Designing an antibody Fv against an OB-fold protein from Terriglobia

The binder covers a stretch of β-strands on an OB-fold domain-containing protein from Terriglobia, along with neighboring loops and the N-terminal tail. This surface mixes hydrophobic side chains, charged groups and exposed backbone. Every structure and effect described here is computed by a predictive model rather than measured.

Target sequence: MSDRPPLTAGTIYTETVVHSPPEPLVKEAPYQIAIVELDSGSRVTGRIEGDRVSIGDRVSFSGFRNEVPFFRKSS

Starting antibody: VH: EVQLVESGAEVKKPGSSVKVSCKASGGTLIGYAITWVRQAPGQGLEWVGGFIHLIGTANYAQKFQGRVTITADESTSTAYMELTSLTSEDTAVYYCARDRPLVLHALAPWGQGTLVTVSS VL: DIQLTQSPSSLSASVGDRVTITCQASQDIRKYLNWYQQKPGKAPNLLIYDASKLHTGVPSRFRGSGSGTDFTFTISSLQPEDIATYYCQQAHDLPLTFGQGTRLEIK

This is the structural model for those sequences.
């Protein structure tokens, strides 16, 4: 419990486009991942869906898919 | 609960190579969340290299660039660290640890460690 | 690379004492500092992450605080099983780096 921060909203800390993914994700590449600094202060690595993001952009958590957290750019 | 089990101790000659395995029980993409830390006898902890979650290539500490290769086999949930051109200064316990996907760069759990002894 | 300096390098304390260990980073790492306990012959165990958050299952006598460059680890009431070497580790940038360790003994 204490090791799983609330996944709500955050700010893009770093981001990159993955062309050489882990094998199970090969057919999904390329995709954007980011280190998201959550408003709670913890950092999570997750996938970006929808519009591409840049460092400093606001994002919201949009769900887990196969235990991977996904985030989307906030309006 | 994730558990990490490493391969057995190794005795190696200078100039040779060693490949240590780290098998995970549980977790998704766990082999691509493994990092490696070593500890020479009586010394502190030193990061060797590891994966960043969701990226299929590893990062290495500069002192190991060119001598270390870290790989994963997701079908067996196993990560590997291979270190080449061994010298006596490479004698250490080599730990694998999970770099946690929901708390970046917090390392838990750890494997039991693999002693690699490099001697003539 | 970010260097971490722990103080003291070793200490002895009595059961029940309050123990304090510090870790100083060579640059601002915000709150991205973790603490580990390593008992002799064993792998390190995560105690505290993100400066002050207690890892699941860790007793509440362990606490961490700080941000920026100055961090503190405290055991509020030392127990016999707390004999170990304690390491700080920065999680801000690669390469991950560790402090030199603090060896804790019971008087």
């Amino acid at each position: 419990m204490s090791d799983r921060p609330p996944l709500t909203a955050g700010t893009i800390y770093t981001e990159t486009v993955v062309h050489s993914p882990p094998e199970p994700l090969v057919k999904e590449a390329p995709y954007q991942i980011a280190i998201v600094e959550l408003d709670s202060g913890s950092r999570v690595t997750g996938r970006i869906e929808g519009d591409r993001v840049s460092i400093g952009d606001r994002v919201s958590f949009s769900g887990f898919r196969n235990e991977v957290p996904f985030f989307r750019k906030s309006s | 609960e994730v558990q990490l089990v490493e391969s057995g101790a190794e005795v190696k000659k200078p100039g040779s190579s060693v490949k240590v395995s780290c098998k995970a029980s549980g977790g998704t993409l766990i082999g691509y969340a493994i990092t490696w830390v070593r500890q020479a006898p009586g010394q502190g902890l030193e990061w060797v290299g590891g994966f960043i979650h969701l990226i299929g290539t590893a990062n290495y500490a500069q002192k190991f660039q060119g001598r270390v290769t870290i790989t994963a086999d997701e079908s067996t949930s196993t990560a590997y660290m291979e270190l080449t051109s061994l010298t006596s200064e490479d004698t250490a316990v080599y730990y694998c640890a999970r770099d946690r996907p929901l708390v970046l760069h917090a390392l838990a759990p750890w494997g039991q460690g693999t002693l690699v002894t490099v001697s003539s | 690379d970010i260097q971490l300096t722990q103080s003291p390098s070793s200490l002895s304390a009595s059961v029940g004492d309050r123990v304090t260990i510090t870790c100083q980073a060579s640059q601002d790492i915000r709150k991205y500092l973790n603490w580990y306990q390593q008992k002799p012959g064993k792998a390190p165990n995560l105690l505290i992450y993100d400066a002050s958050k207690l890892h699941t299952g860790v007793p509440s006598r362990f606490r961490g605080s700080g941000s920026g460059t100055d961090f503190t680890f405290t055991i509020s009431s030392l127990q016999p099983e707390d004999i170990a070497t304690y390491y700080c580790q920065q999680a801000h940038d690669l390469p991950l780096t560790f402090g030199q360790g603090t060896r804790l003994e019971i008087k």

Residues are numbered sequentially along each chain. Each mutant is built from the incumbent, the best design so far, and compared with it.

1. Problem: What follows from heavy-chain L29→F + V103→I, in CDR-H1 and CDR-H3, with light-chain Y32→F in CDR-L1? Solution: Predicted affinity is essentially unchanged, and the starting design remains the incumbent. Heavy-chain F29 gives up leucine's contacts with target P24 and L25, while I103 fits more closely against target D3 and P5. Lacking a hydroxyl, light-chain F32 keeps its contact with target R43 but loses the hydrogen bond to the G41 backbone. Gains and losses may cancel.

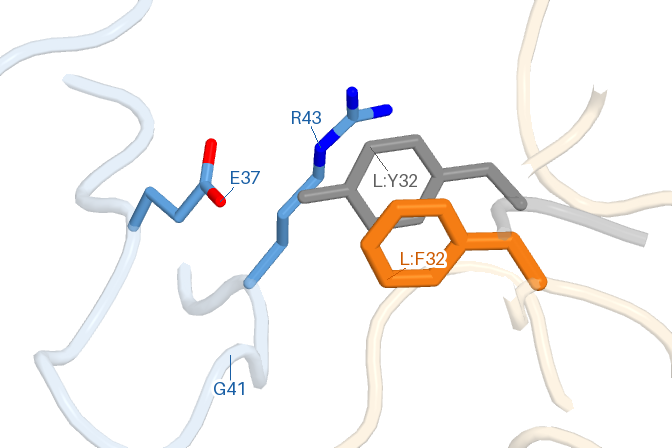
Light-chain Y32→F near target E37, G41 and R43, with the old side chain gray, the new one orange and target residues blue. Throughout, dashed lines are the polar contacts of just the one model drawn; the text follows the consensus of the predictions, so the two can differ.

2. Problem: How does CDR-H3 respond to heavy-chain R100→I + P101→I? Solution: The mutant ranks far worse and is dropped. Heavy-chain I101 has the backbone NH that proline lacks, and it forms a backbone hydrogen bond with target T45. However, I100 cannot reproduce arginine's salt bridge and hydrogen bond with target D3. Losing that pairing plausibly outweighs the gain, though neither swap is tested alone.

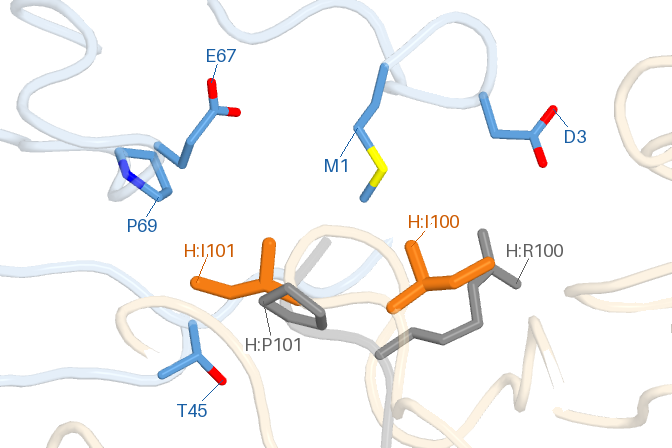
Heavy-chain R100→I + P101→I, with target D3, T45 and P69.

3. Problem: What happens with heavy-chain R100→Y plus the light-chain framework swap Y49→K? Solution: The pair is expected to reduce affinity sharply and is discarded. Both original residues touch target D3, but the model cannot place this mutant reliably, so its contacts are unknown. A positive charge at light-chain 49 apparently does not make up for what the two swaps remove.

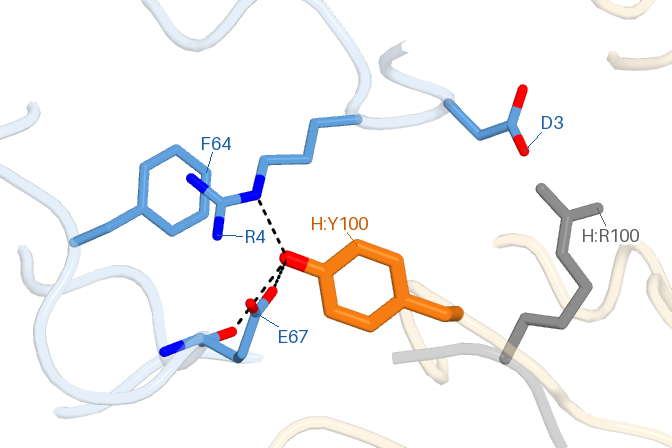
Heavy-chain R100→Y, with target D3, R4, F64 and E67.

4. Problem: How do the CDR-H2 swaps heavy-chain L54→V + T57→V fare with light-chain Y49→D? Solution: They are far inferior by the score, so the incumbent stays. No dependable binding arrangement emerges. In the incumbent, heavy-chain L54 rests against target I33, G46 and V68, and its backbone hydrogen-bonds to Y31, while heavy-chain T57 has no lasting contact. Valine may be too short at 54, and light-chain D49 could repel target D3.

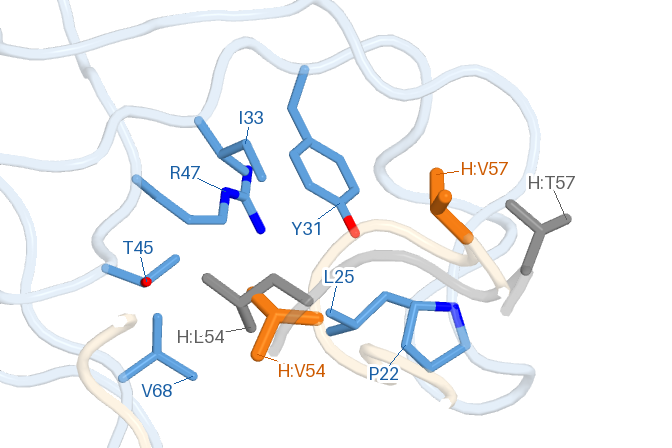
Heavy-chain L54→V + T57→V, laid onto the incumbent's pose, near target Y31, I33 and V68.

5. Problem: What comes of heavy-chain L54→Y with light-chain Y49→L + T56→H? Solution: Predicted affinity decreases greatly, and nothing is kept. The binder's position is again uncertain. Tyrosine may fit poorly in the hydrophobic spot held by heavy-chain L54, and histidine replaces light-chain T56, a CDR-L2 residue that hydrogen-bonds to target D3. The three effects cannot be separated.

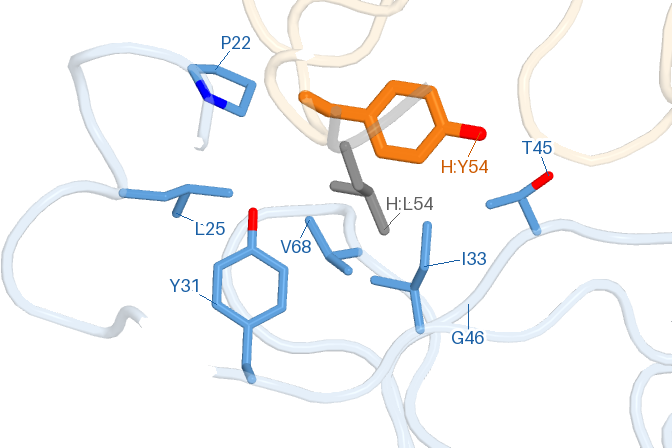
Heavy-chain L54→Y, laid onto the incumbent's pose, near target Y31, I33 and V68.

6. Problem: What is the effect of heavy-chain G31→A + H53→Y + P101→L, one swap in each heavy-chain CDR? Solution: The mutant ranks better and becomes the incumbent. A31 adds contact with target E67. Where histidine only brushed target I33 and T45, Y53 lies along the P22–L25 loop and hydrogen-bonds to the E23 backbone; aromatic rings often sit well against prolines. L101 meets target T45 through both close contact and a backbone hydrogen bond. Any of the three may contribute.

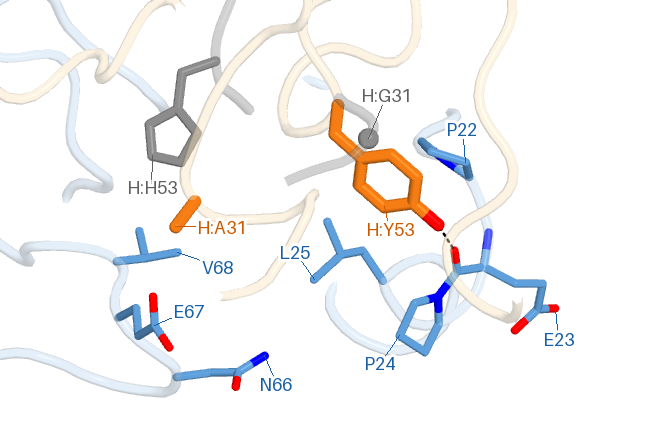
Heavy-chain H53→Y + G31→A near target P22–L25 and E67, with the old binder laid onto the new pose.

7. Problem: Where does heavy-chain L101→I with light-chain Y32→W + A91→F lead? Solution: This set is computed to be unfavorable and is dropped. Heavy-chain I101 still hydrogen-bonds to target T45 but fits less snugly. Light-chain W32 stays against target R43, and F91, in CDR-L3, keeps its backbone bond to that arginine. Heavy-chain L102 loses target F64, and L104 loses I35 and its backbone bond to R43, suggesting that the added bulk or branching disturbs CDR-H3.

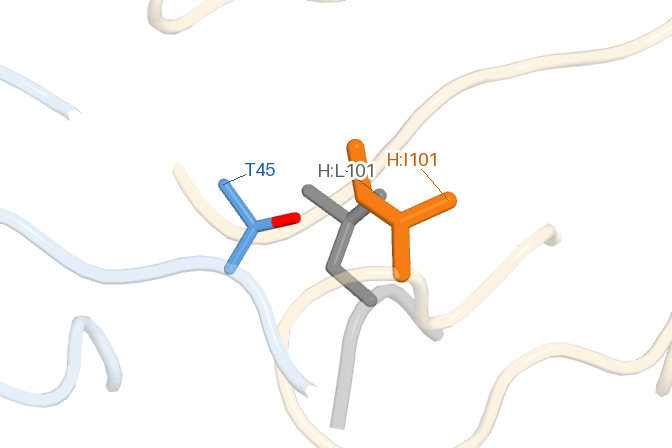
Heavy-chain L101→I beside target T45.

8. Problem: What results from heavy-chain G27→T with light-chain K31→T + Y32→D? Solution: The mutant ranks much worse, leaving the incumbent in place. Light-chain D32 forms a salt bridge with target R43, but tyrosine's ring contact and its bond to target G41 disappear. Light-chain T31 loses lysine's contacts with target S40 and G41, and light-chain R30 now sits near the like-charged R43. Heavy-chain 27 remains marginal. An exposed salt bridge seems poor compensation for these losses.

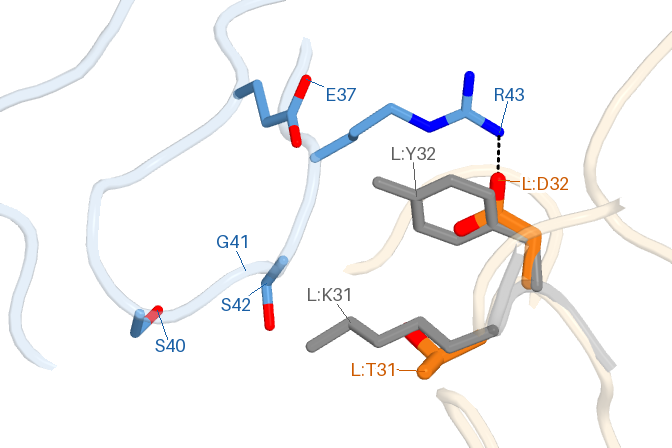
Light-chain K31→T + Y32→D, with target S40, G41 and R43.

9. Problem: What does light-chain Y32→W + T56→I do? Solution: The mutant ranks about level with the incumbent, which is retained. W32 covers target R43 without tyrosine's bond to G41, though light-chain K31 now bonds to that backbone. I56 exchanges threonine's hydrogen bonds to target S2 and D3 for nonpolar contact with M1 and D3. Heavy-chain R100 loses its salt bridge, while L102 and V103 gain contacts on the target's tail, perhaps evening the balance.

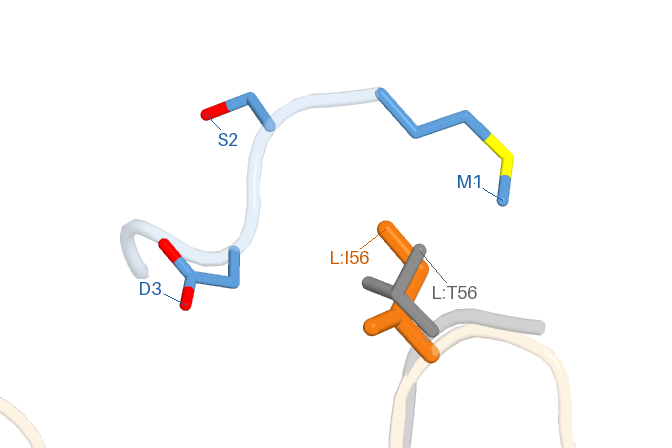
Light-chain T56→I, with target M1, S2 and D3.

10. Problem: How does heavy-chain L54→S perform with light-chain K31→L + L54→I? Solution: Predicted affinity decreases, and the swaps are rejected. Small, polar heavy-chain S54 loses the contact with target V68 and the backbone bond to Y31. Light-chain L31 gives up lysine's bond to the target S40 backbone and only grazes G41. Light-chain 54 is peripheral before and after, so the other two swaps are likelier causes.

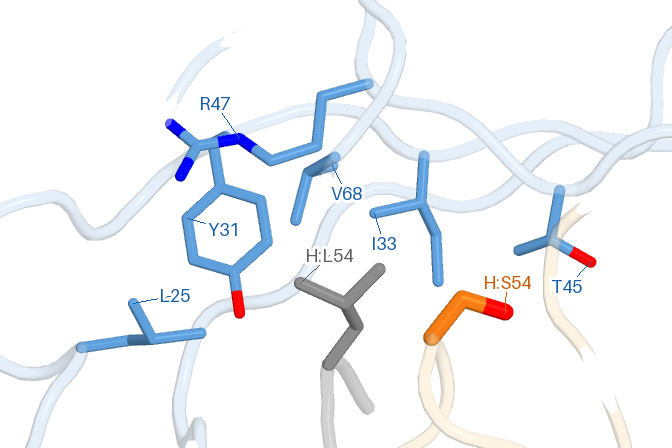
Heavy-chain L54→S, with target Y31, I33 and V68.

11. Problem: What about heavy-chain L29→F with light-chain Y32→W? Solution: The pair is expected to enhance affinity and gives the new incumbent. Heavy-chain 29 has no lasting target contact with either side chain here, but neighboring T28 gains contact with target N66 and a hydrogen bond to E67. F29 may therefore act by shaping CDR-H1. Light-chain W32 offers target R43 a broad aromatic face, although mutants 7 and 9 show that it does not guarantee a predicted gain.

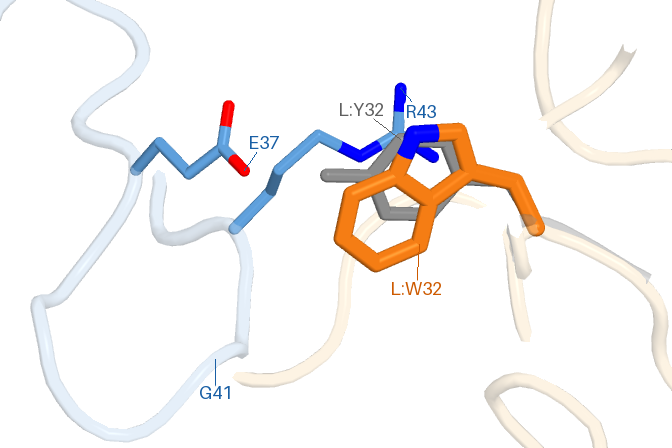
Light-chain Y32→W, with target E37, G41 and R43.

12. Problem: What is the outcome of heavy-chain I52→L with light-chain Y49→L + L94→E? Solution: The mutant is superior by the score and takes over as incumbent. Heavy-chain L52 only skims target I33 and T45, light-chain L49 touches target D3 as tyrosine did, and light-chain E94 makes no lasting contact. Some heavy-chain contacts are even lost, so the interface does not explain the gain. Y49→L also appears in mutant 5, which suggests that the trouble there involves its companion swaps.

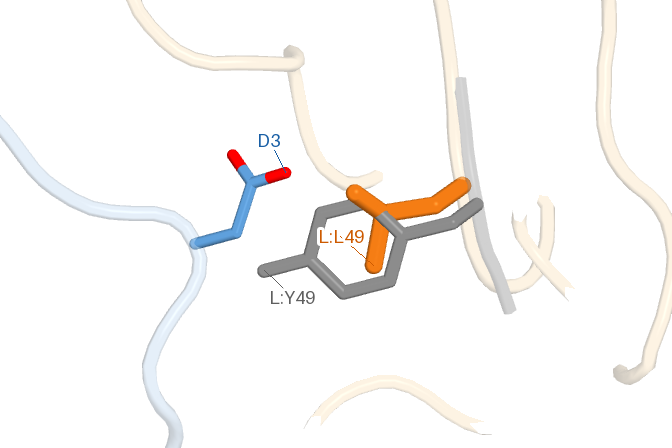
Light-chain Y49→L beside target D3.

13. Problem: How does heavy-chain I30→L + L101→Y + L104→P compare? Solution: It is computed to be strongly unfavorable and is set aside. L30 reaches target P24, but heavy-chain Y53 loses its hold on target E23. Y101 keeps the T45 backbone bond while losing target P69. P104 trades target I35 for V44 and stays against R43. Proline's restricted backbone and tyrosine's bulk could both strain CDR-H3.

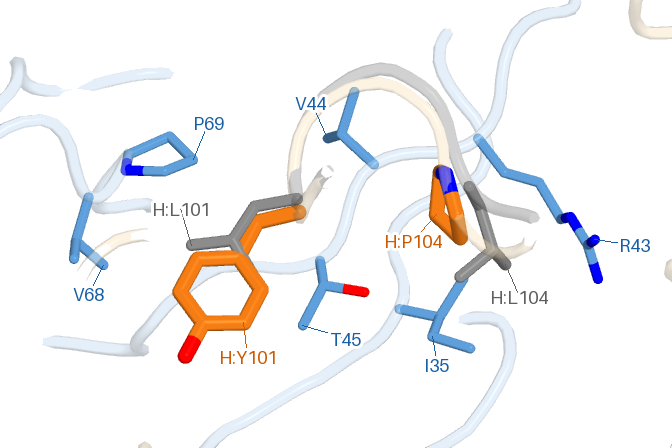
Heavy-chain L101→Y + L104→P, with target I35, R43, T45 and P69.

14. Problem: What happens with heavy-chain Y53→H + L101→S? Solution: Predicted affinity falls steeply, so the incumbent stands. The model finds no trustworthy placement for the mutant. In the incumbent, Y53 holds the target's P22–L25 loop, and L101 lies against target T45, V68 and P69. Shrinking both probably removes too much complementary surface.

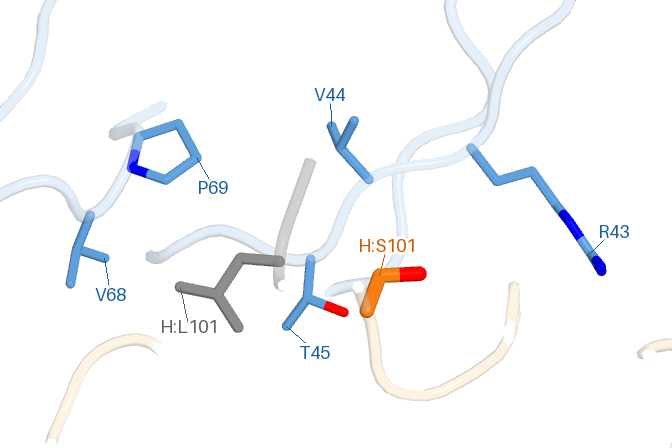
Heavy-chain L101→S, with target T45, V68 and P69.

15. Problem: What is the effect of heavy-chain Y53→H with light-chain W32→F? Solution: This mutant ranks worse and is not kept. H53 only brushes target P22, losing E23 and L25, and heavy-chain L101 slips off target V68 and P69. Light-chain F32 still meets target R43, which makes the tyrosine the likelier loss. The drop is milder than in mutant 14, consistent with leucine mattering at heavy-chain 101.

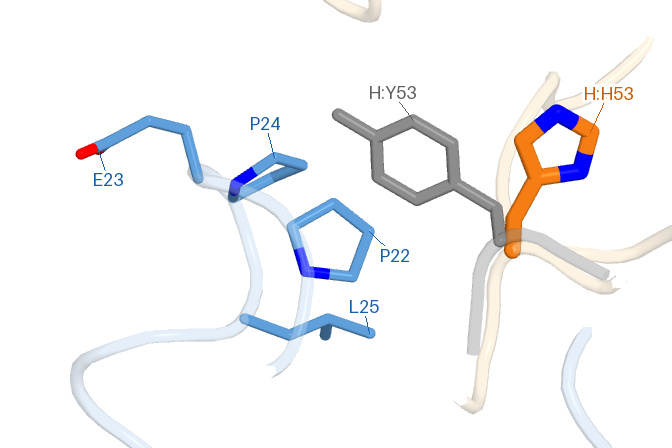
Heavy-chain Y53→H beside target P22, E23, P24 and L25.

16. Problem: What does heavy-chain A31→W + L101→Y bring? Solution: It is expected to reduce affinity greatly and is discarded. W31 spreads over target T45, E67, V68 and P69 and bonds to the E67 backbone, taking over surface that L101 covered. Y101 stays bonded to target T45 but now lies against R4. The binder shifts, and heavy-chain Y53 loses target E23. Two large rings may overfill this region despite the new contacts.

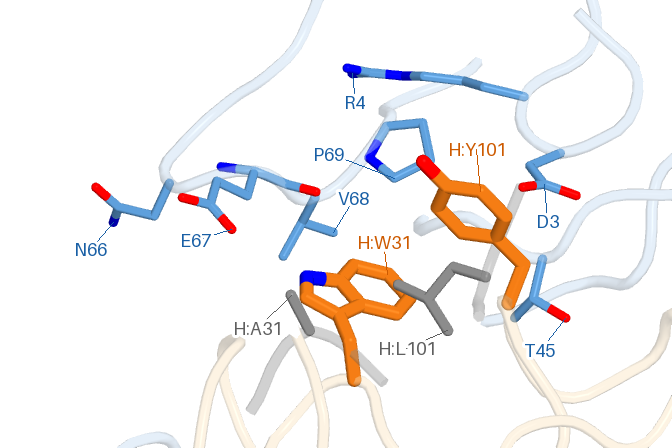
Heavy-chain A31→W + L101→Y, with target R4, T45, E67, V68 and P69.

17. Problem: How does heavy-chain I30→W + Y53→F + L101→V fare? Solution: The mutant is far inferior by the score, and the incumbent remains. W30 gains contact with target L25, N66 and V68. F53 has no hydroxyl to offer the target E23 backbone and hardly reaches P22. V101 keeps target T45 but falls short of V68 and P69. The losses at 53 and 101 probably outweigh the gain at 30, though tryptophan may also crowd its neighbors.

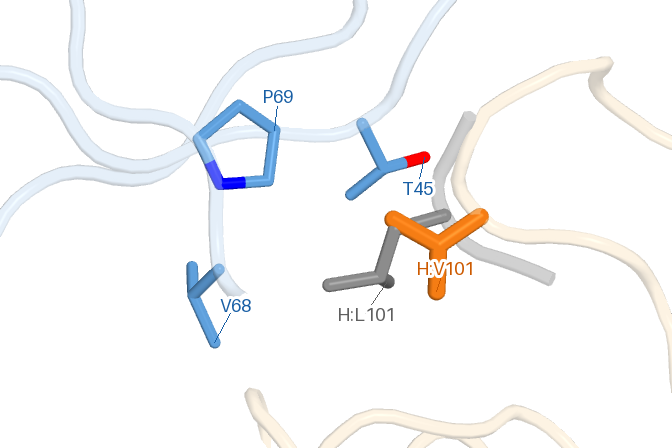
Heavy-chain L101→V, with target T45, V68 and P69.

The best design overall is mutant 12, which ranks far better than the start and has a confidently predicted interface. It carries heavy-chain L29→F + G31→A + I52→L + H53→Y + P101→L and light-chain Y32→W + Y49→L + L94→E.

Final antibody: VH: EVQLVESGAEVKKPGSSVKVSCKASGGTFIAYAITWVRQAPGQGLEWVGGFLYLIGTANYAQKFQGRVTITADESTSTAYMELTSLTSEDTAVYYCARDRLLVLHALAPWGQGTLVTVSS VL: DIQLTQSPSSLSASVGDRVTITCQASQDIRKWLNWYQQKPGKAPNLLILDASKLHTGVPSRFRGSGSGTDFTFTISSLQPEDIATYYCQQAHDEPLTFGQGTRLEIK

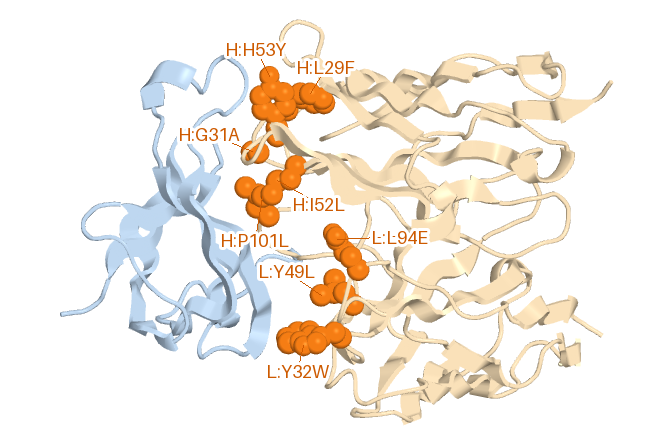
The final complex, with the target pale blue, the binder pale orange and side chains that differ from the start as orange spheres.

What does this target want? Because the swaps come in groups, the preferences are inferences. The predictions favor a hydrophobic CDR-H3 against the target's strands: heavy-chain L101 bonds to the T45 backbone and reaches V68 and P69, while heavy-chain L102 and L104 cover V44, F64 and I35. They favor tyrosine at heavy-chain 53, with a ring for the target's P22–L25 loop and a hydroxyl for its backbone, along with leucine at 54 and a small alanine at 31.

Around the edges, the predictions favor heavy-chain R100 opposite target D3, supported by hydrogen bonds from light-chain H55 and T56. Target R43 suits an aromatic residue at light-chain 32, tryptophan in the best design, with light-chain K31 bonding to nearby target backbone and R30 pairing with target E37.

The predictions argue against combinations that replace heavy-chain R100, Y53 or L54, put a shorter, β-branched or aromatic side chain in place of L101, crowd heavy-chain 30 or 31 with tryptophan, or trade the light-chain 32 ring for an acid. New contacts tend not to help when they come at the expense of established ones.